# Mutating a nanobody against prophage integrase IntS

The target is the prophage integrase IntS from Enterobacterales, possibly a single domain of it: MALSDVKVRSAKPEAKAYKLTDGEGMVLLVHPNGSKYWRLRYRFGGKEKMLALGKYPEVSLADARARRDEARKLLANGVDPSENKKAVKVEQEQEAITLK

The starting nanobody, numbered sequentially rather than by an antibody scheme: QVQLVESGGGLVQAGGSLRLSCAASGSLSFIESMGWYRQAPGKQRELVAAIFREGEIFYADSVKGRFTISRDNAKNTVYLQMNSLKPGDTAVYYCNLGLDTEERIKHYWGQGTQVTVSS

Computed backbone of the complex, before any changes:
């Protein structure tokens, strides 16, 4: 069953980290300190991989789903979302250096 | 398979220090958390300190300011520096490793190491 906003908001920390499933490889990780993180588990090139989609509540359930869908579009086109995210980050860091 | 090797426990006088270590080996894909729990006689096991995948750290209120958790990612080893020890810290300390598997976060436990703080 997919997550709801209520279930995400009301998920309580436990003594051990756990996760709740939304669907299509996306989960909400709940840490003992109460932190909640969105993750996408996927396969690429025969290997299992994981992409960080953000931290709740800064990234809402709707935002996390949009990020999942973008990542899955990349997968459908044969692009590894994790490698794409690295490439974008490197480009942004290079732009920051040149503006100094 | 996953193995956890703990060390560093023992007997120490109140006010003293000990350093626990726990080395993880085996199939360690997608480590989500590493940390320490403790169990005193007649009590439930409680979380003492943990480091999470994003680098966030948890400390139980009873140990804040006295205990420091750290991790050597190259060695998959977690450490607990325990300073200003009190008799109330006496317990078996267990290393815990949380691995993010497809279905759940699977937790593995060390065999435990005794820490005894004499008054």
């Amino acid at each position: 069953m997919a997550l709801s906003d209520v279930k995400v908001r009301s998920a309580k920390p436990e003594a051990k980290a756990y996760k709740l499933t939304d669907g299509e490889g996306m989960v909400l990780l709940v840490h003992p300190n109460g932190s909640k993180y969105w993750r996408l588990r996927y396969r690429f090139g025969g290997k299992e991989k994981m992409l960080a989609l953000g931290k709740y509540p800064e990234v809402s359930l709707a935002d996390a789903r949009a990020r999942r869908d973008e990542a899955r579009k990349l997968l459908a086109n044969g692009v590894d979302p994790s490698e794409n995210k690295k490439a974008v980050k490197v480009e942004q860091e290079q732009e920051a250096i040149t503006l100094k | 398979q996953v193995q956890l090797v703990e060390s560093g426990g023992g007997l120490v006088q109140a006010g003293g220090s000990l350093r626990l270590s726990c080395a993880a080996s085996g199939s360690l894909s997608f480590i989500e958390s590493m940390g320490w729990y403790r169990q005193a006689p007649g009590k439930q096991r409680e979380l003492v300190a943990a480091i999470f995948r994003e680098g966030e750290i948890f400390y139980a209120d009873s140990v804040k300011g006295r205990f420091t958790i750290s991790r050597d990612n190259a060695k998959n080893t977690v450490y607990l520096q325990m300073n200003s020890l009190k008799p109330g810290d006496t317990a078996v300390y267990y290393c815990n490793l949380g691995l993010d598997t497809e279905e759940r976060i699977k937790h593995y436990w060390g065999q435990g190491t005794q820490v005894t703080v004499s008054s």

All structures and binding changes here are computed predictions, not measurements.

## F30D and D100E

We mutate the binder from F to D at position 30 and D to E at position 100. F30, in CDR1, rests against target R41, E48, K49 and M50, while D100, in CDR3, forms salt bridges with target K19 and R41. In this variant, the predicted hold is much weaker. The complex cannot be modelled reliably, so contacts offer no explanation.

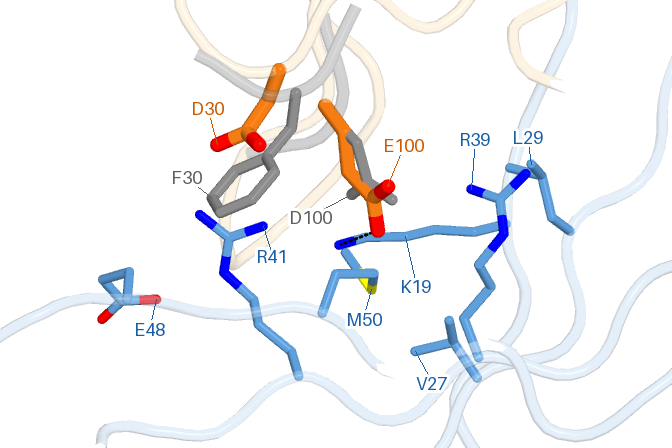
F30D and D100E near target K19, R41, E48 and M50, with old side chains gray, new ones orange and target residues blue. These views use one predicted model apiece and draw its polar contacts as dashes; a bond that most other predictions lack is treated as absent in the text.

## D100K and I105V

The mutations are D to K at position 100 and I to V at position 105, where CDR3 lies against target A17, Y18, K19 and L29. They render the binder far less potent in the prediction. No dependable structure emerges, but lysine plausibly repels the aspartate's basic partners.

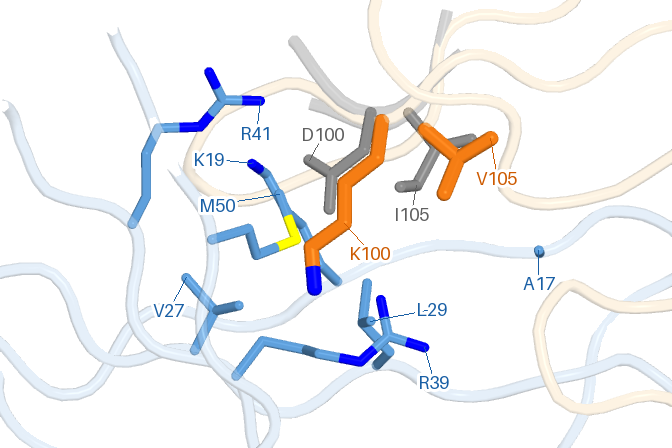
D100K and I105V, overlaid on the parent's pose, near target K19, L29 and R41.

## D100P and I105F

The same salt-bridging and nonpolar sites change from D to P at position 100 and I to F at position 105. Predicted binding is far worse than that of the parent sequence. The placement is uncertain, though proline necessarily removes the charge and a backbone hydrogen-bond donor.

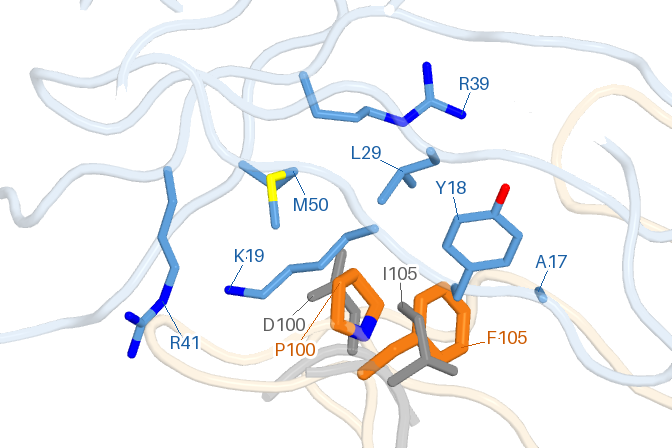
D100P and I105F near target Y18, K19, L29 and R41.

## F30G and E102P

We change F to G at position 30, removing the ring beside target M50, and E to P at position 102. E102, in CDR3, hydrogen-bonds through its backbone to target K19 and sits near the like-charged E48. The modelled hold is weaker. G30 makes no lasting contact, P102 trades the hydrogen bond for contact with target R41, and binder W109 leaves target K16. These losses may outweigh any relief of repulsion.

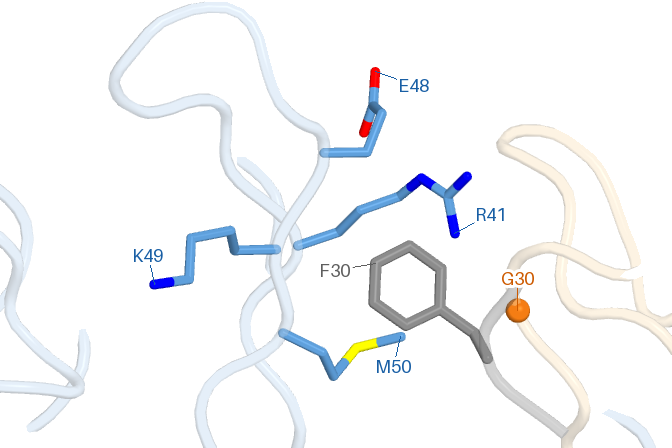
F30G near target R41, E48, K49 and M50.

## D100E and I105A

Next come D to E at position 100 and I to A at position 105, both touching target K19. The pair makes the binder much less potent in the model. There is no trustworthy structure, but alanine presumably covers less of the surface around target L29.

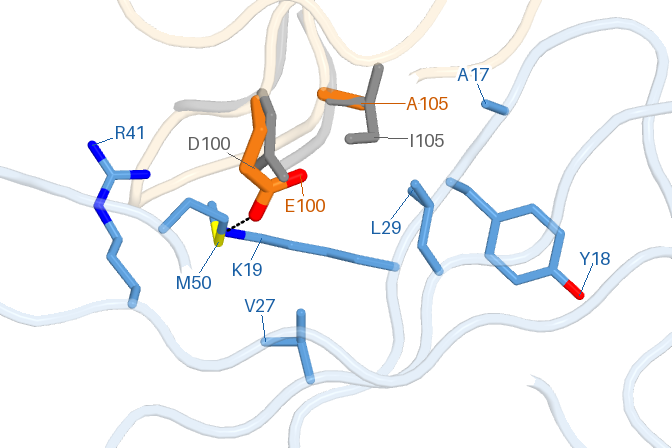
D100E and I105A near target K19, L29 and R41.

## F52S and F58G

In CDR2 we mutate F to S at position 52 and F to G at position 58. F52 contacts target H31, P32 and N33, and F58 contacts N33. Predicted binding is better than the parent's, and this variant becomes the parent sequence.

S52 retains contact with H31, while G58 only grazes N33. Binder I57 gains a backbone hydrogen bond to N33 and binder E56 settles against target S35, although binder L47 leaves P32. Removing two rings may let CDR2 approach this target loop more closely.

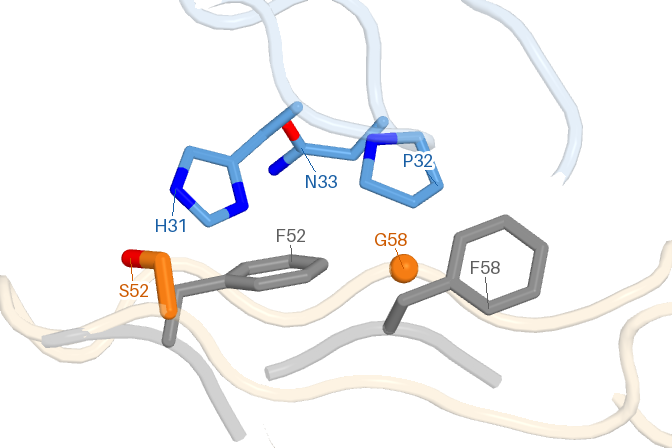
F52S and F58G near target H31, P32 and N33.

## S52A and E102I

We change S to A at position 52, beside target H31, and E to I at position 102, beside target K19 and R41. The predicted hold is much weaker. A52 still touches H31 and I102 keeps the backbone bond to K19, but contact with R41 goes, as does binder I57's bond to N33. Both sites may prefer polar side chains.

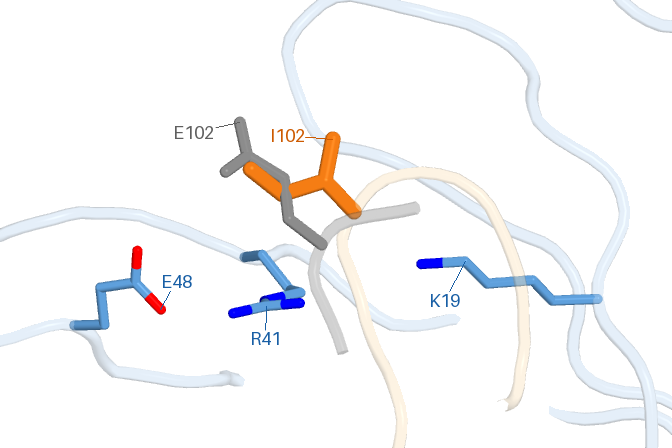
E102I near target K19, R41 and E48.

## E56I and I105M

The mutations are E to I at position 56 and I to M at position 105. E56, in CDR2, hydrogen-bonds to target N33, S35 and Y37 and pairs with K55, while I105 touches A17, Y18 and K19. Together they leave the binder far less potent in the prediction. I56 keeps only nonpolar contact with target Y37, and M105 loses K19. Dismantling the polar network is a likely cost.

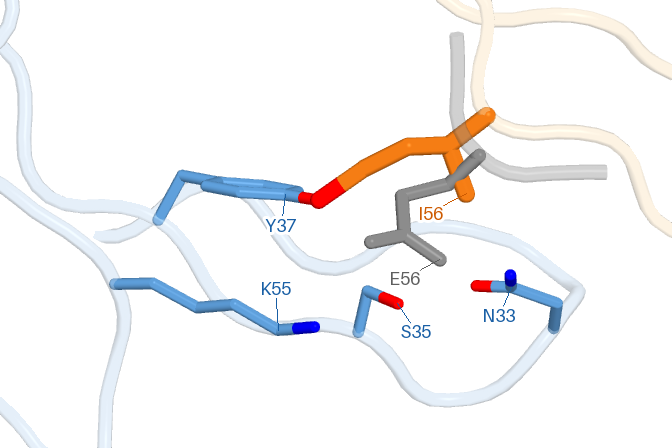
E56I near target N33, S35, Y37 and K55.

## A50S and I105L

We mutate A to S at position 50, a CDR2 site brushing target P32, and I to L at position 105, beside target K19. Computed binding is worse than the parent's. S50 only skims H31 and P32, L105 exchanges K19 for L29, and binder E56 loses its bond to N33. Leucine's different branching may fit less well.

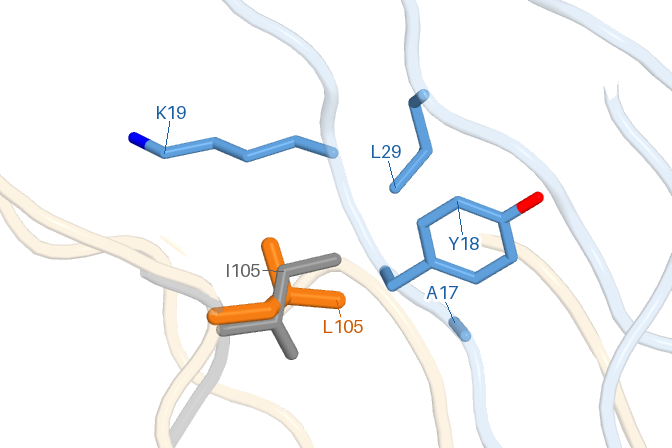
I105L near target A17, Y18, K19 and L29.

## F30D and E102R

This variant has F to D at position 30 and E to R at position 102, both near target E48. Its predicted hold is much weaker. D30 forms a salt bridge with target R41 and R102 with E48, but R102 also approaches the positive R43, and the ring's contact with M50 disappears. The new ion pairs apparently cannot compensate.

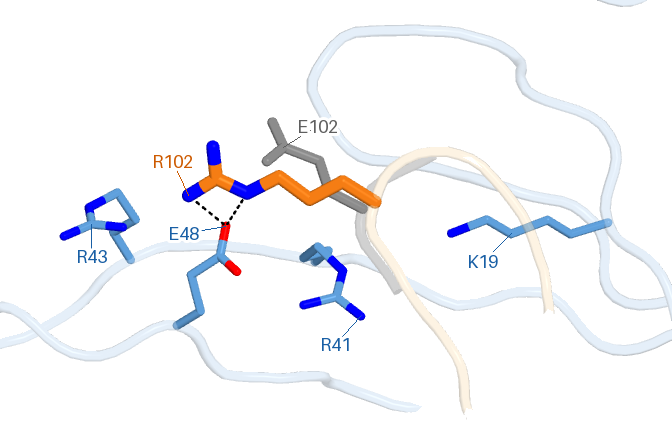
E102R near target K19, R41, R43 and E48.

## F30G and E102P with S52 and G58

We apply F to G at position 30 and E to P at position 102 to the current parent, where F30 touches target E48 and M50 and E102 bonds to K19. They render the binder neither more nor less potent in the model, and the parent stays.

Those contacts vanish, but binder S33 and I51 gain hydrogen bonds to target H31, perhaps offsetting the losses. The same pair was unfavorable earlier, so its effect seems to depend on CDR2.

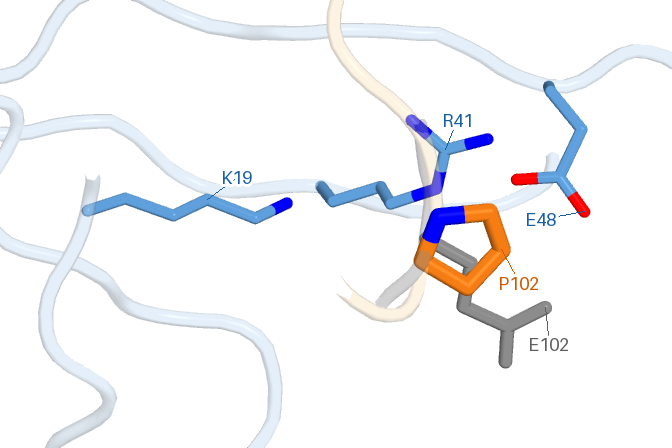
E102P near target K19, R41 and E48.

## G58D and I105M

We change G to D at position 58, at the edge of target N33, and I to M at position 105, against target A17, Y18 and K19. Predicted binding falls far below the parent's. D58 contacts N33, but binder I57 loses its bond there, and M105 again misses K19. A side chain at 58 may obstruct the backbone's approach.

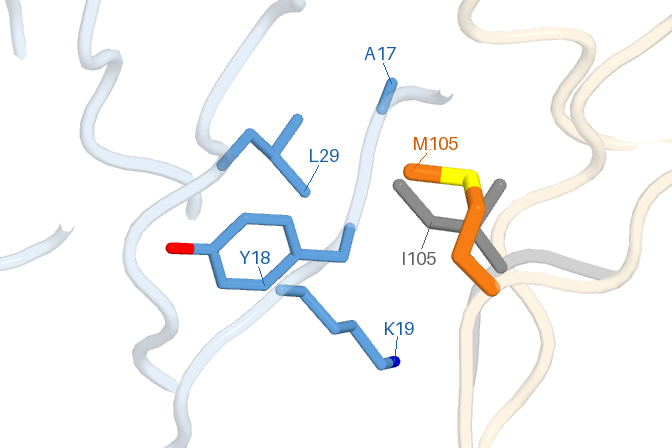
I105M near target A17, Y18, K19 and L29.

## S52F and I57L

The mutations are S to F at position 52, beside target H31, and I to L at position 57, whose backbone bonds to N33. The modelled hold is weaker. F52 regains P32 and N33, but L57 loses the bond and binder E56 lies less closely against target S35 and Y37. This fits the idea that the ring crowds its neighbors.

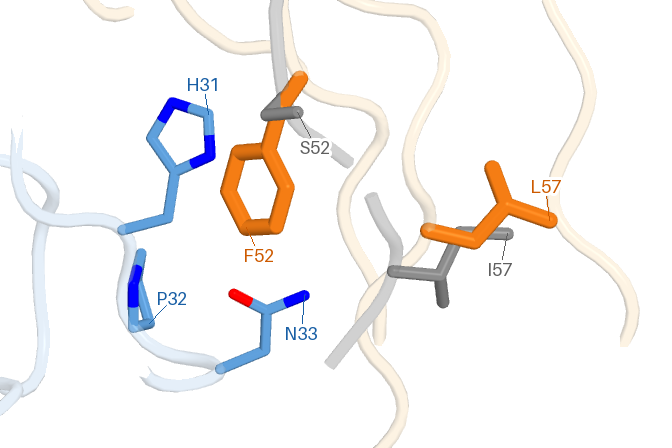
S52F and I57L near target H31, P32 and N33.

## R53F and G58P

In CDR2 we change R to F at position 53, near the like-charged target R39, and G to P at position 58, near N33. The pair leaves the binder much less potent in the prediction. F53 lies against R39 and M50, and P58 against N33, yet binder S52 leaves H31 and I57 loses its backbone bond. Proline may distort CDR2 enough to outweigh the added contacts.

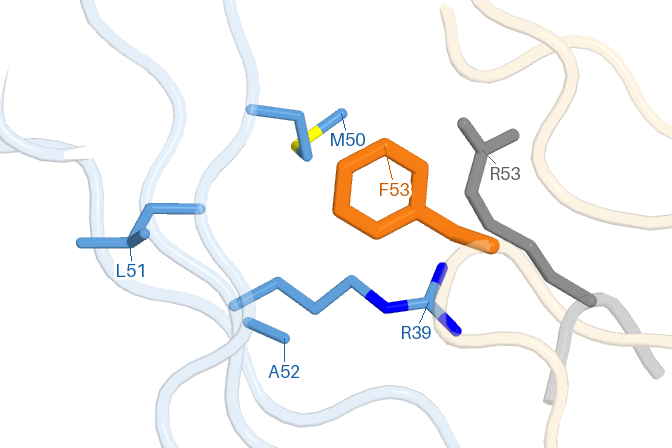
R53F near target R39 and M50.

## T101H and E102K

In CDR3 we mutate T to H at position 101 and E to K at position 102. Both backbones bond to target K19, T101 also bonds to R41, and E102 sits near the negative E48. Predicted binding is better than the parent's, and both mutations are carried forward.

The K19 bonds persist, while these residues' R41 contacts and the like-charge pairing disappear. Binder S33 and S52 gain hydrogen bonds to target H31 and Y37, respectively, although I57 loses its bond to N33. Relieved repulsion may contribute, but earlier variants removed E102 without benefit, and neither mutation is tested alone.

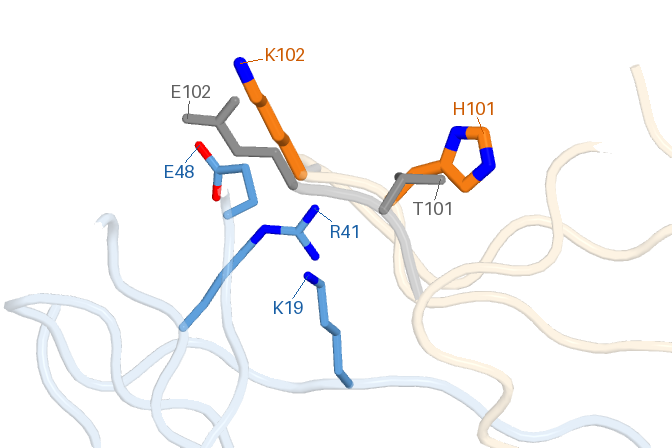
T101H and E102K near target K19, R41 and E48.

## E32D and E56W

We change E to D at position 32, in CDR1, and E to W at position 56. E32 touches target L29 and pairs with R39, while E56 pairs with K55. The predicted hold is much weaker. D32 keeps its salt bridge but loses L29, and W56 contacts target Y37 and K55 without an ion pair. Reach at 32 and charge at 56 may both matter.

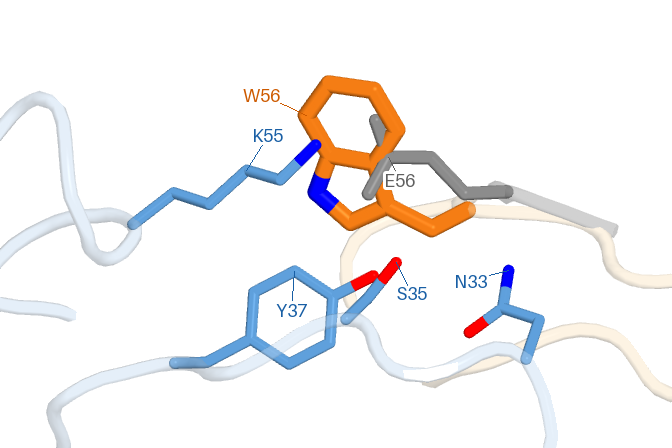
E56W near target N33, S35, Y37 and K55.

## E56R and D100K

The mutations are E to R at position 56 and D to K at position 100, whose acids pair with target K55 and with K19 and R41, respectively. They make the binder far less potent in the model. No reliable arrangement is found, plausibly because both sites now repel their partners.

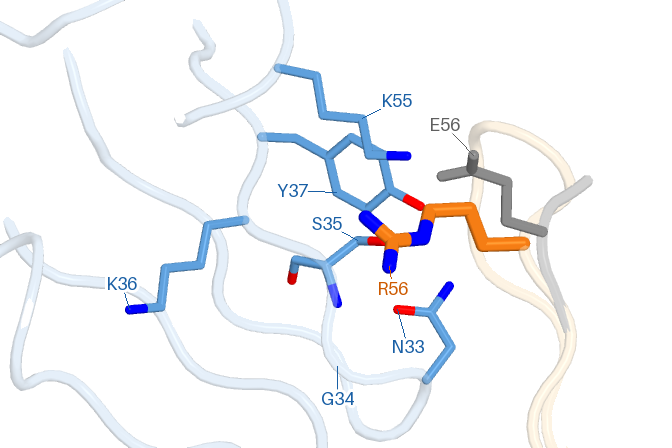
E56R, overlaid on the parent's pose, near target N33, Y37 and K55.

## E54S and D100E

We mutate E to S at position 54, where CDR2 touches target Y37 and pairs with R39, and D to E at position 100, which bridges K19 and R41. Computed binding is far worse than the parent's. S54 loses its salt bridge, while E100 keeps both of its own but loses the backbone bond to R41. Charge at 54, side-chain length at 100, or both may be responsible.

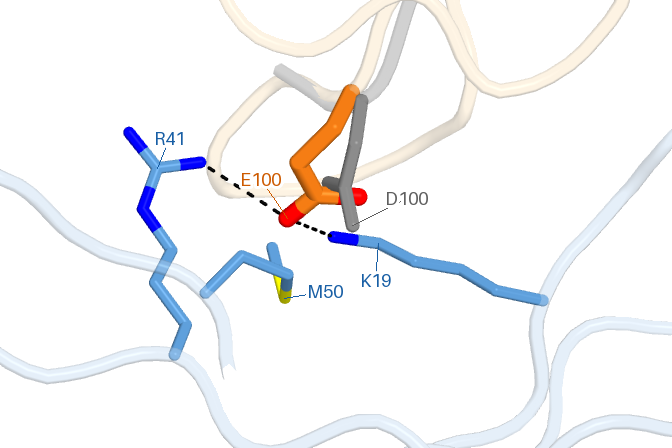
D100E near target K19, R41 and M50.

## A50G and I105L

We change A to G at position 50, now against target P32, and I to L at position 105, now touching A17, Y18, K19 and L29. The predicted hold is much weaker. G50 makes no stable contact, L105 keeps only A17 and Y18, and binder S33 and S52 lose their bonds to H31. Both original side chains probably help seat the binder.

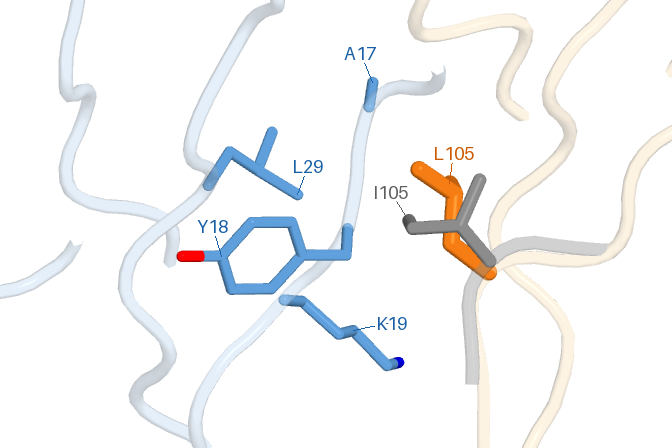
I105L near target A17, Y18, K19 and L29.

## What the predictions favor

The best design combines F52S, F58G, T101H and E102K, and is predicted to bind far better than the start: QVQLVESGGGLVQAGGSLRLSCAASGSLSFIESMGWYRQAPGKQRELVAAISREGEIGYADSVKGRFTISRDNAKNTVYLQMNSLKPGDTAVYYCNLGLDHKERIKHYWGQGTQVTVSS

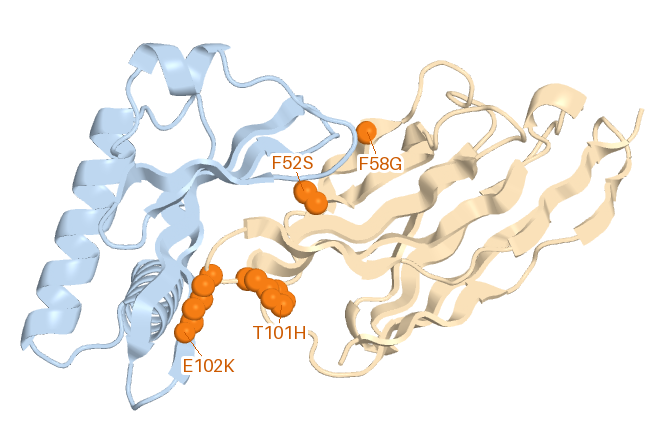
The final complex, with the target pale blue, the binder pale orange and mutated side chains as orange spheres.

The predictions favor acids facing the target's basic residues: binder E32 and E54 at R39, E56 at K55, and D100 at K19 and R41. Every variant replacing one of these fares much worse in the model, though always alongside a second mutation.

They also favor binder I105 against target A17, Y18, K19 and L29, A50 against P32, and probably F30 against M50. Binder H101 and K102 keep backbone bonds to K19, while Y37, H107 and W109 cover target K16.

Near target H31 to N33, small residues at binder positions 52 and 58 are preferred. The changes to avoid, on these predictions, are added bulk there, lost or reversed charge at the acidic anchors, and even conservative swaps at 100 and 105.